Fitting a helical minibinder to an actinomycete cupin

A surface made largely of proline-rich loops poses an awkward chemical problem. Nonpolar rings lie beside backbone groups and charged side chains, and a binder must offset the cost of stripping water from any polar group it covers. The site considered here, on a cupin type-2 domain-containing protein from Actinomycetes, is such a surface. All structures and binding outcomes below are predictions, with no affinity measurements behind them.

The target sequence is: MTLEFATPAAGGPHFALPGKPVPFFLEAGEGERAHLFDQLFTVLLSGDETDGQFGVFTMEAPKGQAIPVHSHAAVHEIFYVLDGKVRVVVEDADGVRHDRLLTSGDFGYVPAGHLHTFRVESHRARTLGVNTGGFERFFAAAGERTDSRMPPATPVVPSPEQLGAAAREYRNDFRHDVRLLD

The starting binder, 66 residues forming two helices, is: MSKKKRKLEKLLKEYKKQLKKKEKTFKKEIKKSGGNSEELKKTFNEFKSNMQFMIDFLESQLKKLK

Modelled complex:
Amino acid sequence: MTLEFATPAAGGPHFALPGKPVPFFLEAGEGERAHLFDQLFTVLLSGDETDGQFGVFTMEAPKGQAIPVHSHAAVHEIFYVLDGKVRVVVEDADGVRHDRLLTSGDFGYVPAGHLHTFRVESHRARTLGVNTGGFERFFAAAGERTDSRMPPATPVVPSPEQLGAAAREYRNDFRHDVRLLD
Amino acid sequence: MSKKKRKLEKLLKEYKKQLKKKEKTFKKEIKKSGGNSEELKKTFNEFKSNMQFMIDFLESQLKKLK
């Protein structure tokens, strides 16, 4: 449990991770939460706790394409399906597309710089994500922090200024001109 | 419904306006450089891609509200 040392002193997030490499535990539903588009992100561990090495989060989303085609030049991403069915497409260095329908217990890896996207095929899905440290802060930067334990009822859409700043800081490159899914 | 639709329409106009403004700036900068800056082209293409993605997303959301 992190409440004894994770409670912000003033003006901080509703739930705050320790911010340094100390042991801690989270109960179900705890973590730093954000809404972005139709998705709920819950950060369980950030680069601030892991000396910049990795972050860990869960993502929950309703049926549909959860994120457009994108890549991250310096960010490796691992995902693990906790619940539901997720179609993932990743383009490798040779331009070959790897298209898989993943279900609970299935694992995927997206190397830095590789184009990828996914679509939730079930009514909803949850995934565990692990990323190169720091990228997990993109969700709140491009979206909005929330105390909700549910995906947003109305998509959270950044302003152009907000998106530009977040994409530049976290090197997230959306490719509207590339289709990997139908 | 009408407040949600109006918010999305306003945001869509803002994205289109920002893209158009940056295109004008880019055209001026690329002429000034004599067409030689790969960095200017790359930076602009990344910006355009991000803005166009948001335009497409917002148009899709507005279509669902009709």
């Amino acid at each position: 449990m992190t409440l004894e040392f994770a409670t912000p002193a003033a003006g901080g997030p509703h739930f705050a991770l320790p911010g340094k490499p100390v042991p801690f535990f989270l109960e179900a539903g705890e973590g730093e939460r954000a809404h972005l588009f139709d998705q709920l992100f819950t950060v369980l561990l950030s680069g601030d706790e892991t000396d910049g090495q990795f972050g860990v989060f869960t993502m929950e989303a309703p049926k549909g394409q959860a994120i457009p085609v994108h890549s991250h030049a310096a960010v490796h991403e691992i995902f693990y399906v906790l619940d539901g069915k997720v179609r993932v497409v990743v383009e490798d260095a040779d331009g070959v597309r790897h298209d898989r329908l993943l279900t609970s217990g299935d694992f995927g890896y997206v190397p830095a710089g590789h184009l990828h996207t996914f679509r939730v095929e079930s009514h909803r899905a949850r995934t565990l994500g692990v990323n190169t440290g720091g990228f997990e802060r993109f969700f709140a930067a491009a979206g909005e922090r929330t105390d909700s334990r549910m995906p947003p009822a109305t998509p959270v859409v950044p302003s152009p200024e907000q998106l530009g700043a977040a994409a530049r800081e976290y090197r997230n490159d959306f490719r509207h001109d590339v289709r990997l899914l139908d | 419904m009408s407040k949600k639709k109006r918010k999305l329409e306003k945001l869509l106009k803002e994205y289109k306006k920002q893209l158009k403004k940056k295109e004008k700036t880019f055209k001026k900068e690329i002429k000034k450089s004599g067409g030689n800056s790969e960095e200017l082209k790359k930076t602009f293409n990344e910006f355009k891609s991000n803005m166009q993605f948001m335009i497409d997303f917002l148009e899709s959301q507005l279509k669902k509200l009709k």

The first mutant changes binder Glu46 to Tyr and Leu58 to Met, both in the second helix. Predicted affinity is essentially unchanged. Neither it nor the starting design docks in a reliable orientation, so there are no contacts to interpret. The starting design remains the current lead, the sequence on which each mutant is built and against which it is judged.

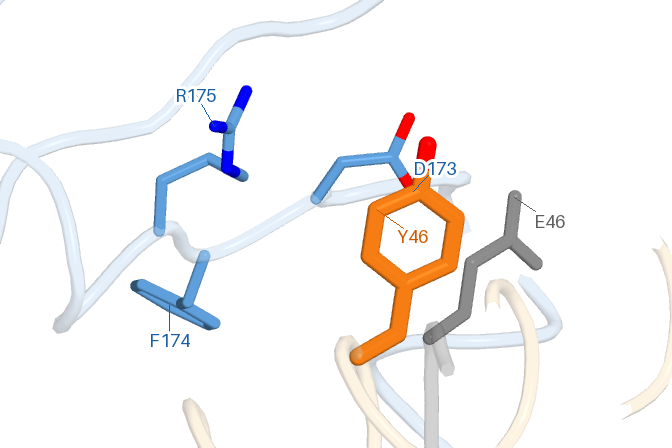
Binder Glu46 to Tyr near target Asp173, Phe174 and Arg175, with the old side chain gray, the new one orange and target residues blue. Throughout, dashed lines are the polar contacts of just the one model drawn; the text goes by what most predictions agree on, which may be fewer bonds.

Changing Phe57 to Tyr, in the binder's second helix, increases predicted affinity. A defined binding mode emerges, with the tyrosine against target Phe37 and Val157. The added hydroxyl lets the ring tolerate a partly polar setting, although these contacts alone do not explain the gain. This mutant becomes the current lead.

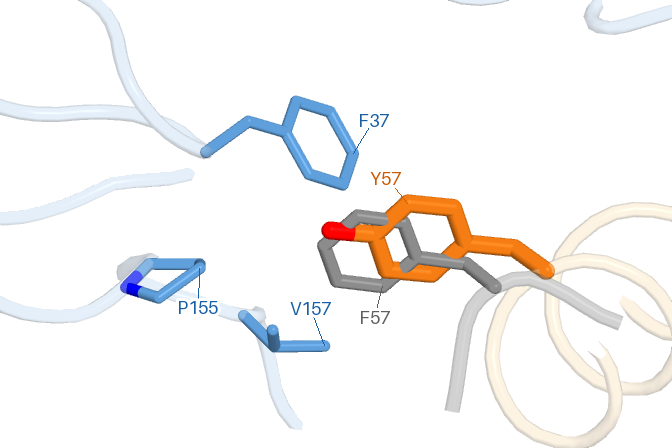
Binder Phe57 to Tyr, with target Phe37, Pro155 and Val157.

The pairing of binder Phe53 to Val with Lys66 to Gln is computed to be strongly favorable. Phe53 meets target Pro68 and His176; valine keeps both and adds Phe174 and Arg175. Binder Tyr15 and Met54 also gain contact with target Pro158, and Met54 with Phe174. Perhaps the smaller side chain lets the helix settle closer. Terminal position 66 makes no lasting contact in either form, but neither substitution is tested alone. Both are carried forward.

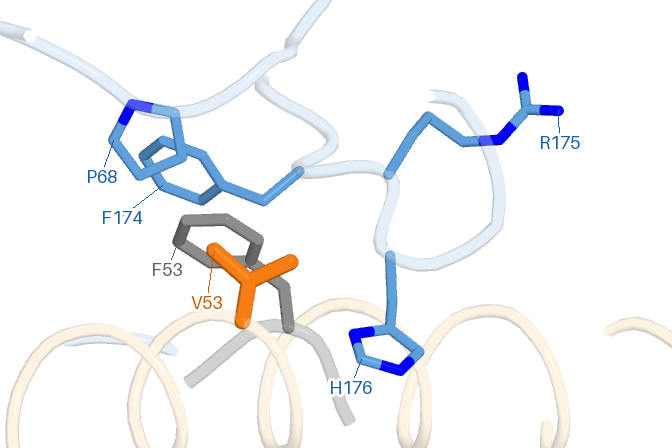
Binder Phe53 to Val, with target Pro68, Phe174, Arg175 and His176.

With Ser49 to Thr in the binder's second helix, predicted affinity decreases sharply. Serine hydrogen-bonds to the backbone of target Phe174 and His176, whereas threonine only rests against Arg175 and His176. Neighboring binder Asn50 also loses its bond to the target Phe174 backbone. The extra methyl group probably disturbs this close polar fit.

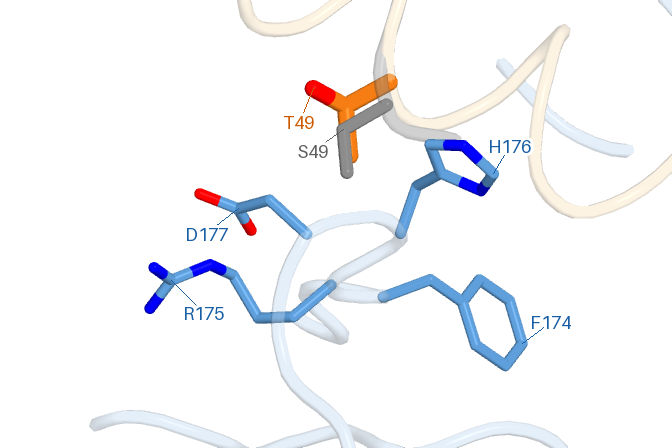
Binder Ser49 to Thr, with target Phe174, Arg175 and His176.

In the binder's first helix, Tyr15 to Trp is computed to be strongly unfavorable. Tyrosine hydrogen-bonds to the backbone of target Pro158 and Ser159 while lying against those residues, Pro160 and Leu163. Tryptophan touches only Ser159 and Pro160 and forms neither bond, suggesting that its bulkier ring cannot put a donor in the same place.

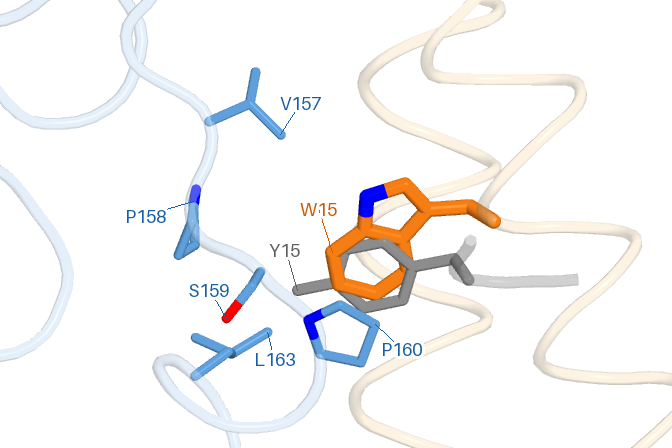
Binder Tyr15 to Trp, with target Val157 through Pro160 and Leu163.

Changing binder Tyr15 to Phe greatly decreases predicted affinity. The ring still lies along target Val157 through Pro160, but the backbone hydrogen bonds are gone. Because this substitution removes only the hydroxyl, it implies that aromatic packing alone is not enough here.

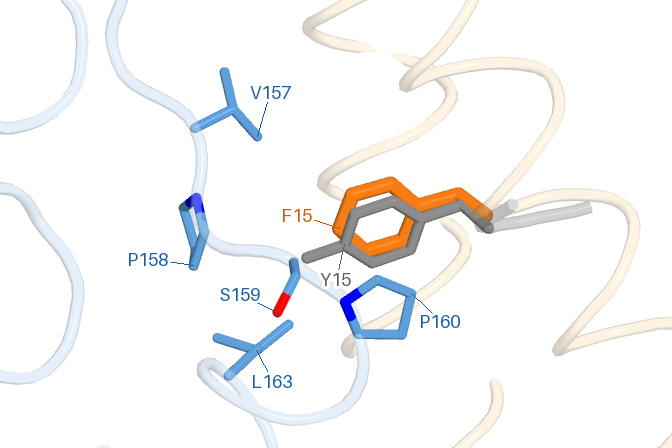
Binder Tyr15 to Phe, with target Val157 through Pro160 and Leu163.

The next mutant combines Leu8 to Phe, Tyr15 to Val and Gln18 to Tyr in the binder's first helix. Predicted affinity decreases steeply. Position 8 moves from target Thr154 to Pro155, and Tyr18 preserves glutamine's contact with target Pro160 and hydrogen bond to Glu161. Val15 merely grazes target Pro160, and the whole binder shifts. Losing the tyrosine at position 15 is a plausible cause, though the other substitutions may contribute.

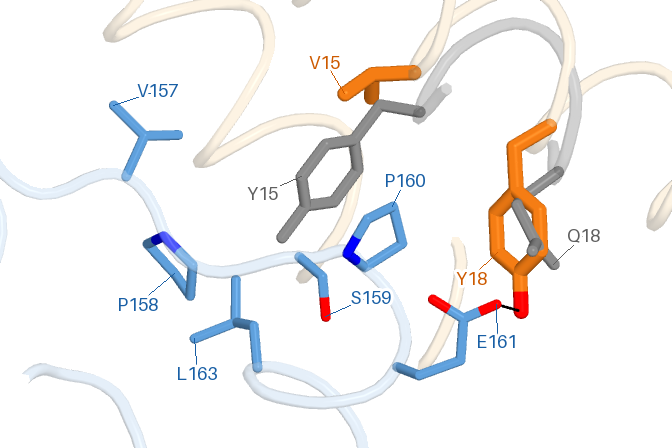
Binder Tyr15 to Val and Gln18 to Tyr, with target Val157 through Glu161 and Leu163.

Met54 to Leu, in the binder's second helix, is computed to be favorable. Methionine touches target Phe37, Pro158 and Phe174. Leucine gives up Phe174 but adds Val157, Ser159, Pro160 and Leu163, so its branched shape seems to match this largely nonpolar stretch better. Elsewhere, binder Glu46 gains a salt bridge to target Arg168. Leu54 joins the current lead.

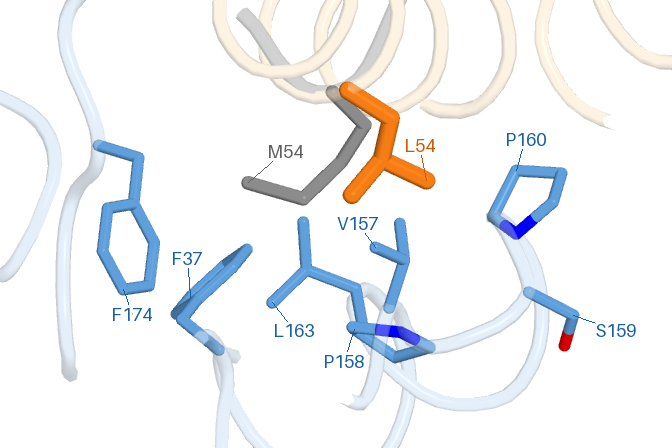
Binder Met54 to Leu, with target Phe37, Val157 through Pro160, Leu163 and Phe174.

When binder Ser49 to Thr, Asn50 to His and Asp56 to Asn arrive together, predicted affinity increases. Asn50 contacts target Pro160 and Leu163, while the histidine ring spans Leu163, Gly164, Ala167 and Phe174. Thr49 rests on target His176, which position 56 only brushes before and after. Binder Tyr57 and Lys64 gain hydrogen bonds to the backbone of target Asp38 and Lys63, respectively.

Threonine may be tolerated now because Ser49 has already lost its backbone bonds in the Leu54 design, a reminder that a substitution's effect can depend on its background. All three are kept, with their separate contributions unknown.

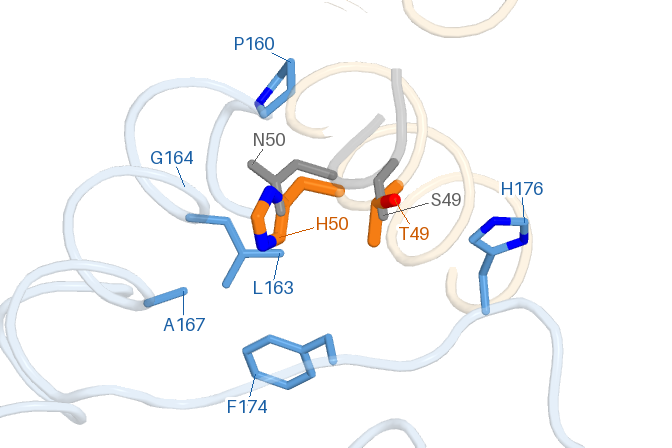
Binder Asn50 to His and Ser49 to Thr, with target Leu163, Gly164, Ala167, Phe174 and His176.

Glu9 to Lys, in the binder's first helix, leaves predicted affinity about the same. Neither side chain consistently reaches the target, which probably explains why reversing the charge matters so little. The current lead keeps Glu9.

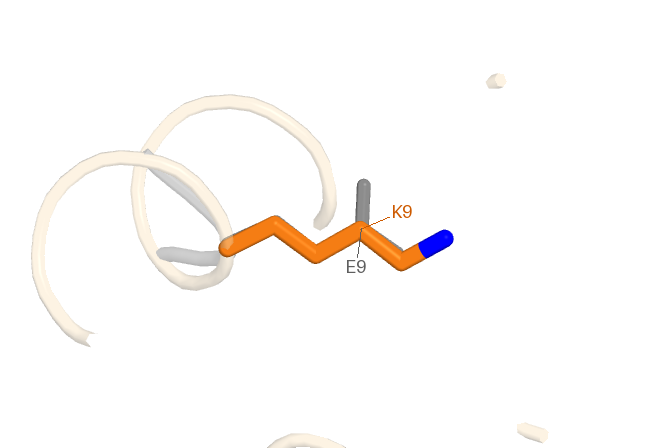
Binder Glu9 to Lys, with no target residue near enough to draw.

Changing binder Leu54 to Arg is computed to be highly unfavorable. Leucine sits among target Phe37, Pro158, Ser159, Pro160 and Leu163, whereas the mutant has no dependable binding mode. Burying a long, charged side chain among those uncharged neighbors is likely to be costly.

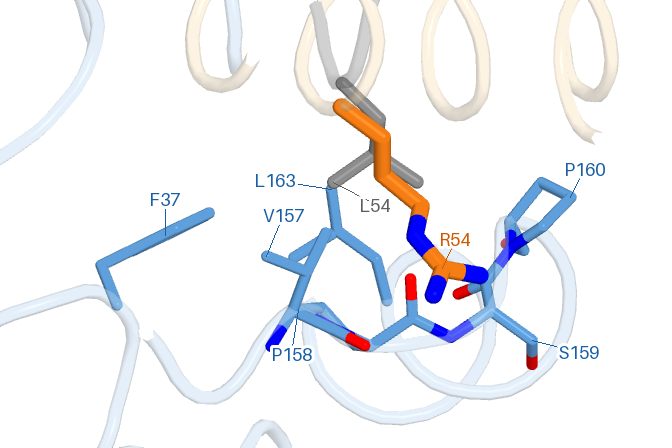
Binder Leu54 to Arg, overlaid on the earlier design's pose, with target Phe37, Val157 through Pro160 and Leu163.

For a binder carrying Lys4 to Asn, Glu46 to Gln and His50 to Glu, predicted affinity decreases. Position 4 trades contact with target Pro155 for hydrogen bonds to Thr154 and the Ala153 backbone. Neutral Gln46, however, loses the salt bridge to target Arg168, and Glu50 retains only target Gly164 from histidine's broad footprint. Together, the losses appear to outweigh the new bonds.

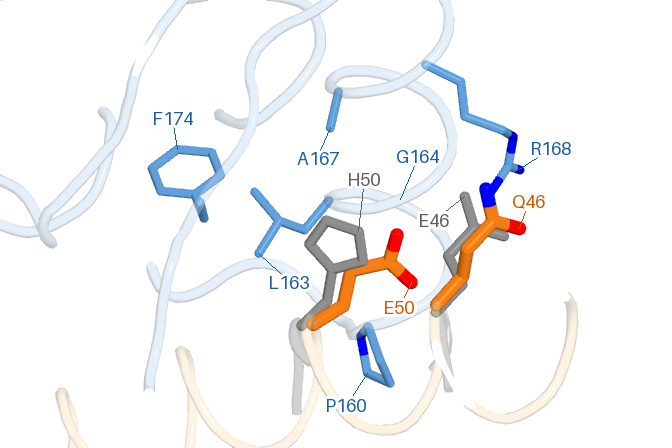
Binder His50 to Glu and Glu46 to Gln, with target Leu163, Gly164, Ala167, Arg168 and Phe174.

Combining binder Val53 to Lys with Tyr57 to Phe sharply decreases predicted affinity. In the current lead, valine nestles against target Pro68, Phe174 and His176, while tyrosine touches Phe37, Pro155 and Val157 and bonds to the Asp38 backbone. The mutant cannot be placed reliably. The added charge, the missing hydroxyl or both could be responsible.

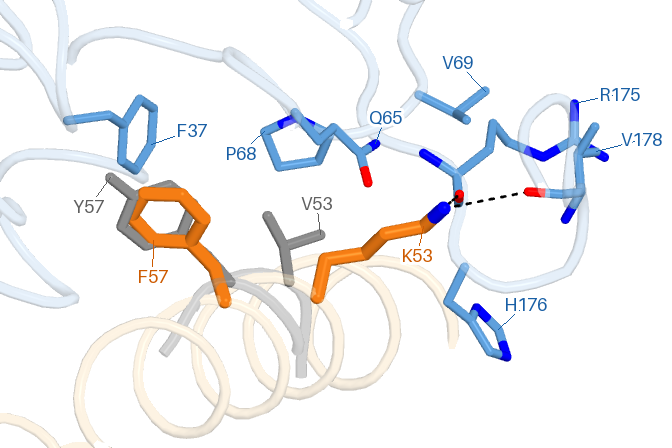
Binder Val53 to Lys and Tyr57 to Phe, with target residues including Phe37, Pro68 and His176.

Glu9 to Arg, Leu12 to Val and Tyr15 to Asn, all in the binder's first helix, are together computed to be unfavorable. Positions 9 and 12 have no persistent target contact before or after. Asparagine loses tyrosine's bond to the target Pro158 backbone and its contact with Pro160, presumably because it is too short. Binder Leu8 and Leu11 also disengage from target Pro155 and Val157.

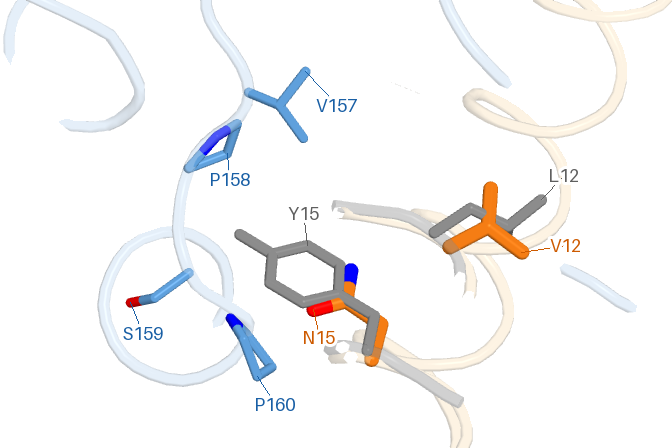
Binder Tyr15 to Asn and Leu12 to Val, with target Val157 through Pro160.

With Met51 to Val in the binder's second helix, predicted affinity holds roughly steady. Both side chains touch target Pro160, so a smaller nonpolar group seems sufficient for this contact. The current lead retains methionine.

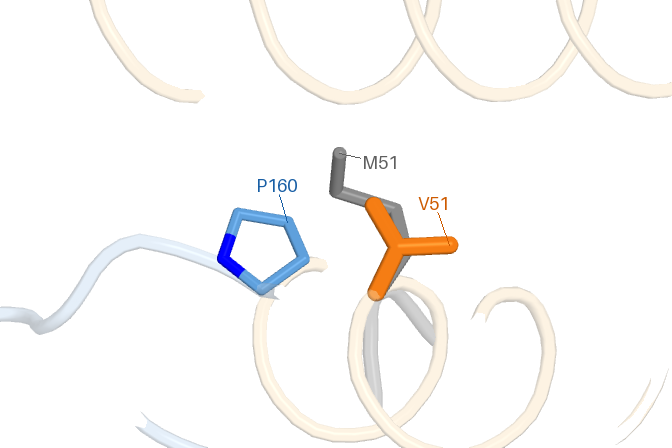
Binder Met51 to Val, with target Pro160.

Binder Tyr15 to Thr produces a large decrease in predicted affinity. The hydrogen bond to target Pro158 and the contact with Pro160 both disappear. Threonine has a hydroxyl, but apparently lacks the reach that tyrosine's ring provides.

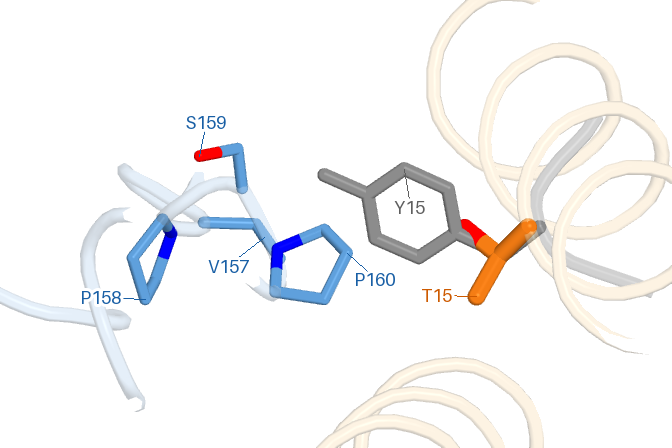
Binder Tyr15 to Thr, with target Val157 through Pro160.

The binder substitution Leu54 to Gln is computed to be strongly unfavorable. Glutamine touches target Val157 and Pro158 and even hydrogen-bonds to the Pro158 backbone, but it gives up leucine's contacts with Phe37, Ser159, Pro160 and Leu163. A new polar bond seems a poor exchange for well-fitted nonpolar surface here.

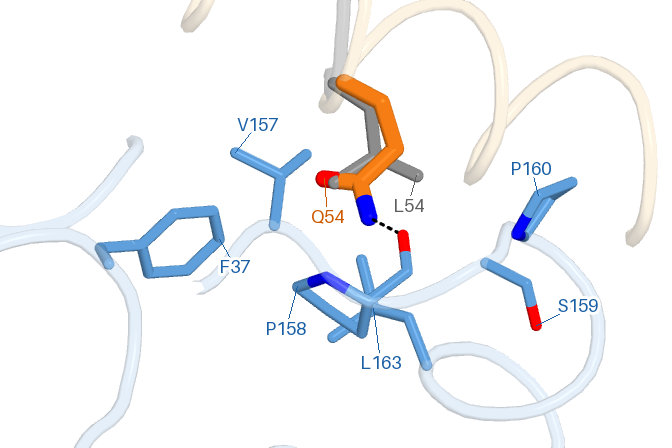
Binder Leu54 to Gln, with target Phe37, Val157 through Pro160 and Leu163.

Changing binder Lys4 to Met, Leu8 to Met and Leu58 to Phe greatly decreases predicted affinity. Positions 4 and 8 still touch target Pro155, the former adding Thr154, and position 58 still meets Val157, so their own contacts do not explain the result. The cost may be indirect: binder Tyr15 loses its bond to target Pro158, and binder Leu11 leaves target Val157.

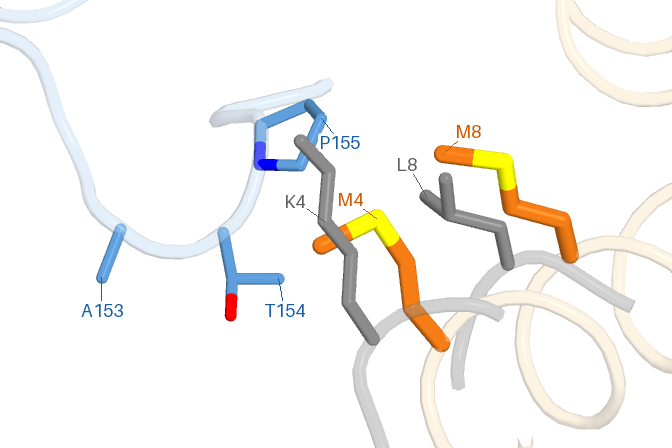
Binder Lys4 to Met and Leu8 to Met, with target Ala153, Thr154 and Pro155.

The best design overall carries Ser49 to Thr, Asn50 to His, Phe53 to Val, Met54 to Leu, Asp56 to Asn, Phe57 to Tyr and Lys66 to Gln. Its predicted affinity is far above that of the starting design, and its interface is modelled with confidence.

Its sequence is: MSKKKRKLEKLLKEYKKQLKKKEKTFKKEIKKSGGNSEELKKTFNEFKTHMQVLINYLESQLKKLQ

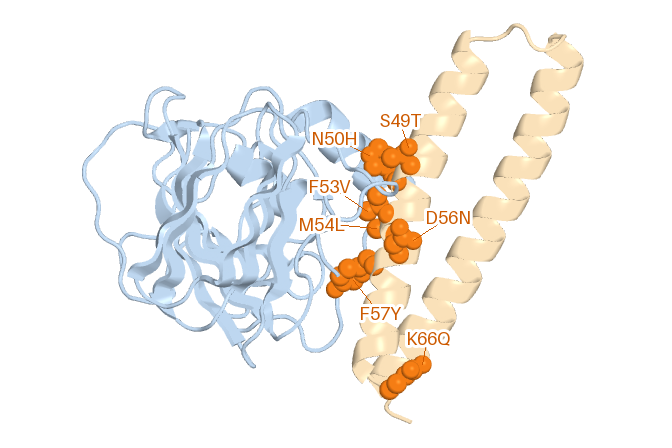
The whole final complex, with the target pale blue, the binder pale orange and side chains that differ from the start as orange spheres.

Against this target, the predictions favor a compact nonpolar center on the binder's second helix, with Val53 against target Pro68, Phe174 and His176, and Leu54 against Phe37, Pro158 through Pro160 and Leu163. They also favor tyrosines at binder positions 15 and 57, where a ring covers nonpolar surface and delivers a hydroxyl to the target backbone at Pro158 or Asp38. Binder His50, spread across target Leu163 and Phe174, and binder Glu46, paired with target Arg168, appear worth keeping, though the evidence comes from combined substitutions.

Binder position 9 tolerates lysine and position 51 valine, with no predicted gain. The predictions argue against charged or polar side chains at position 54, against replacing either tyrosine, and against changes that add a local contact while disrupting existing hydrogen bonds to the target's backbone.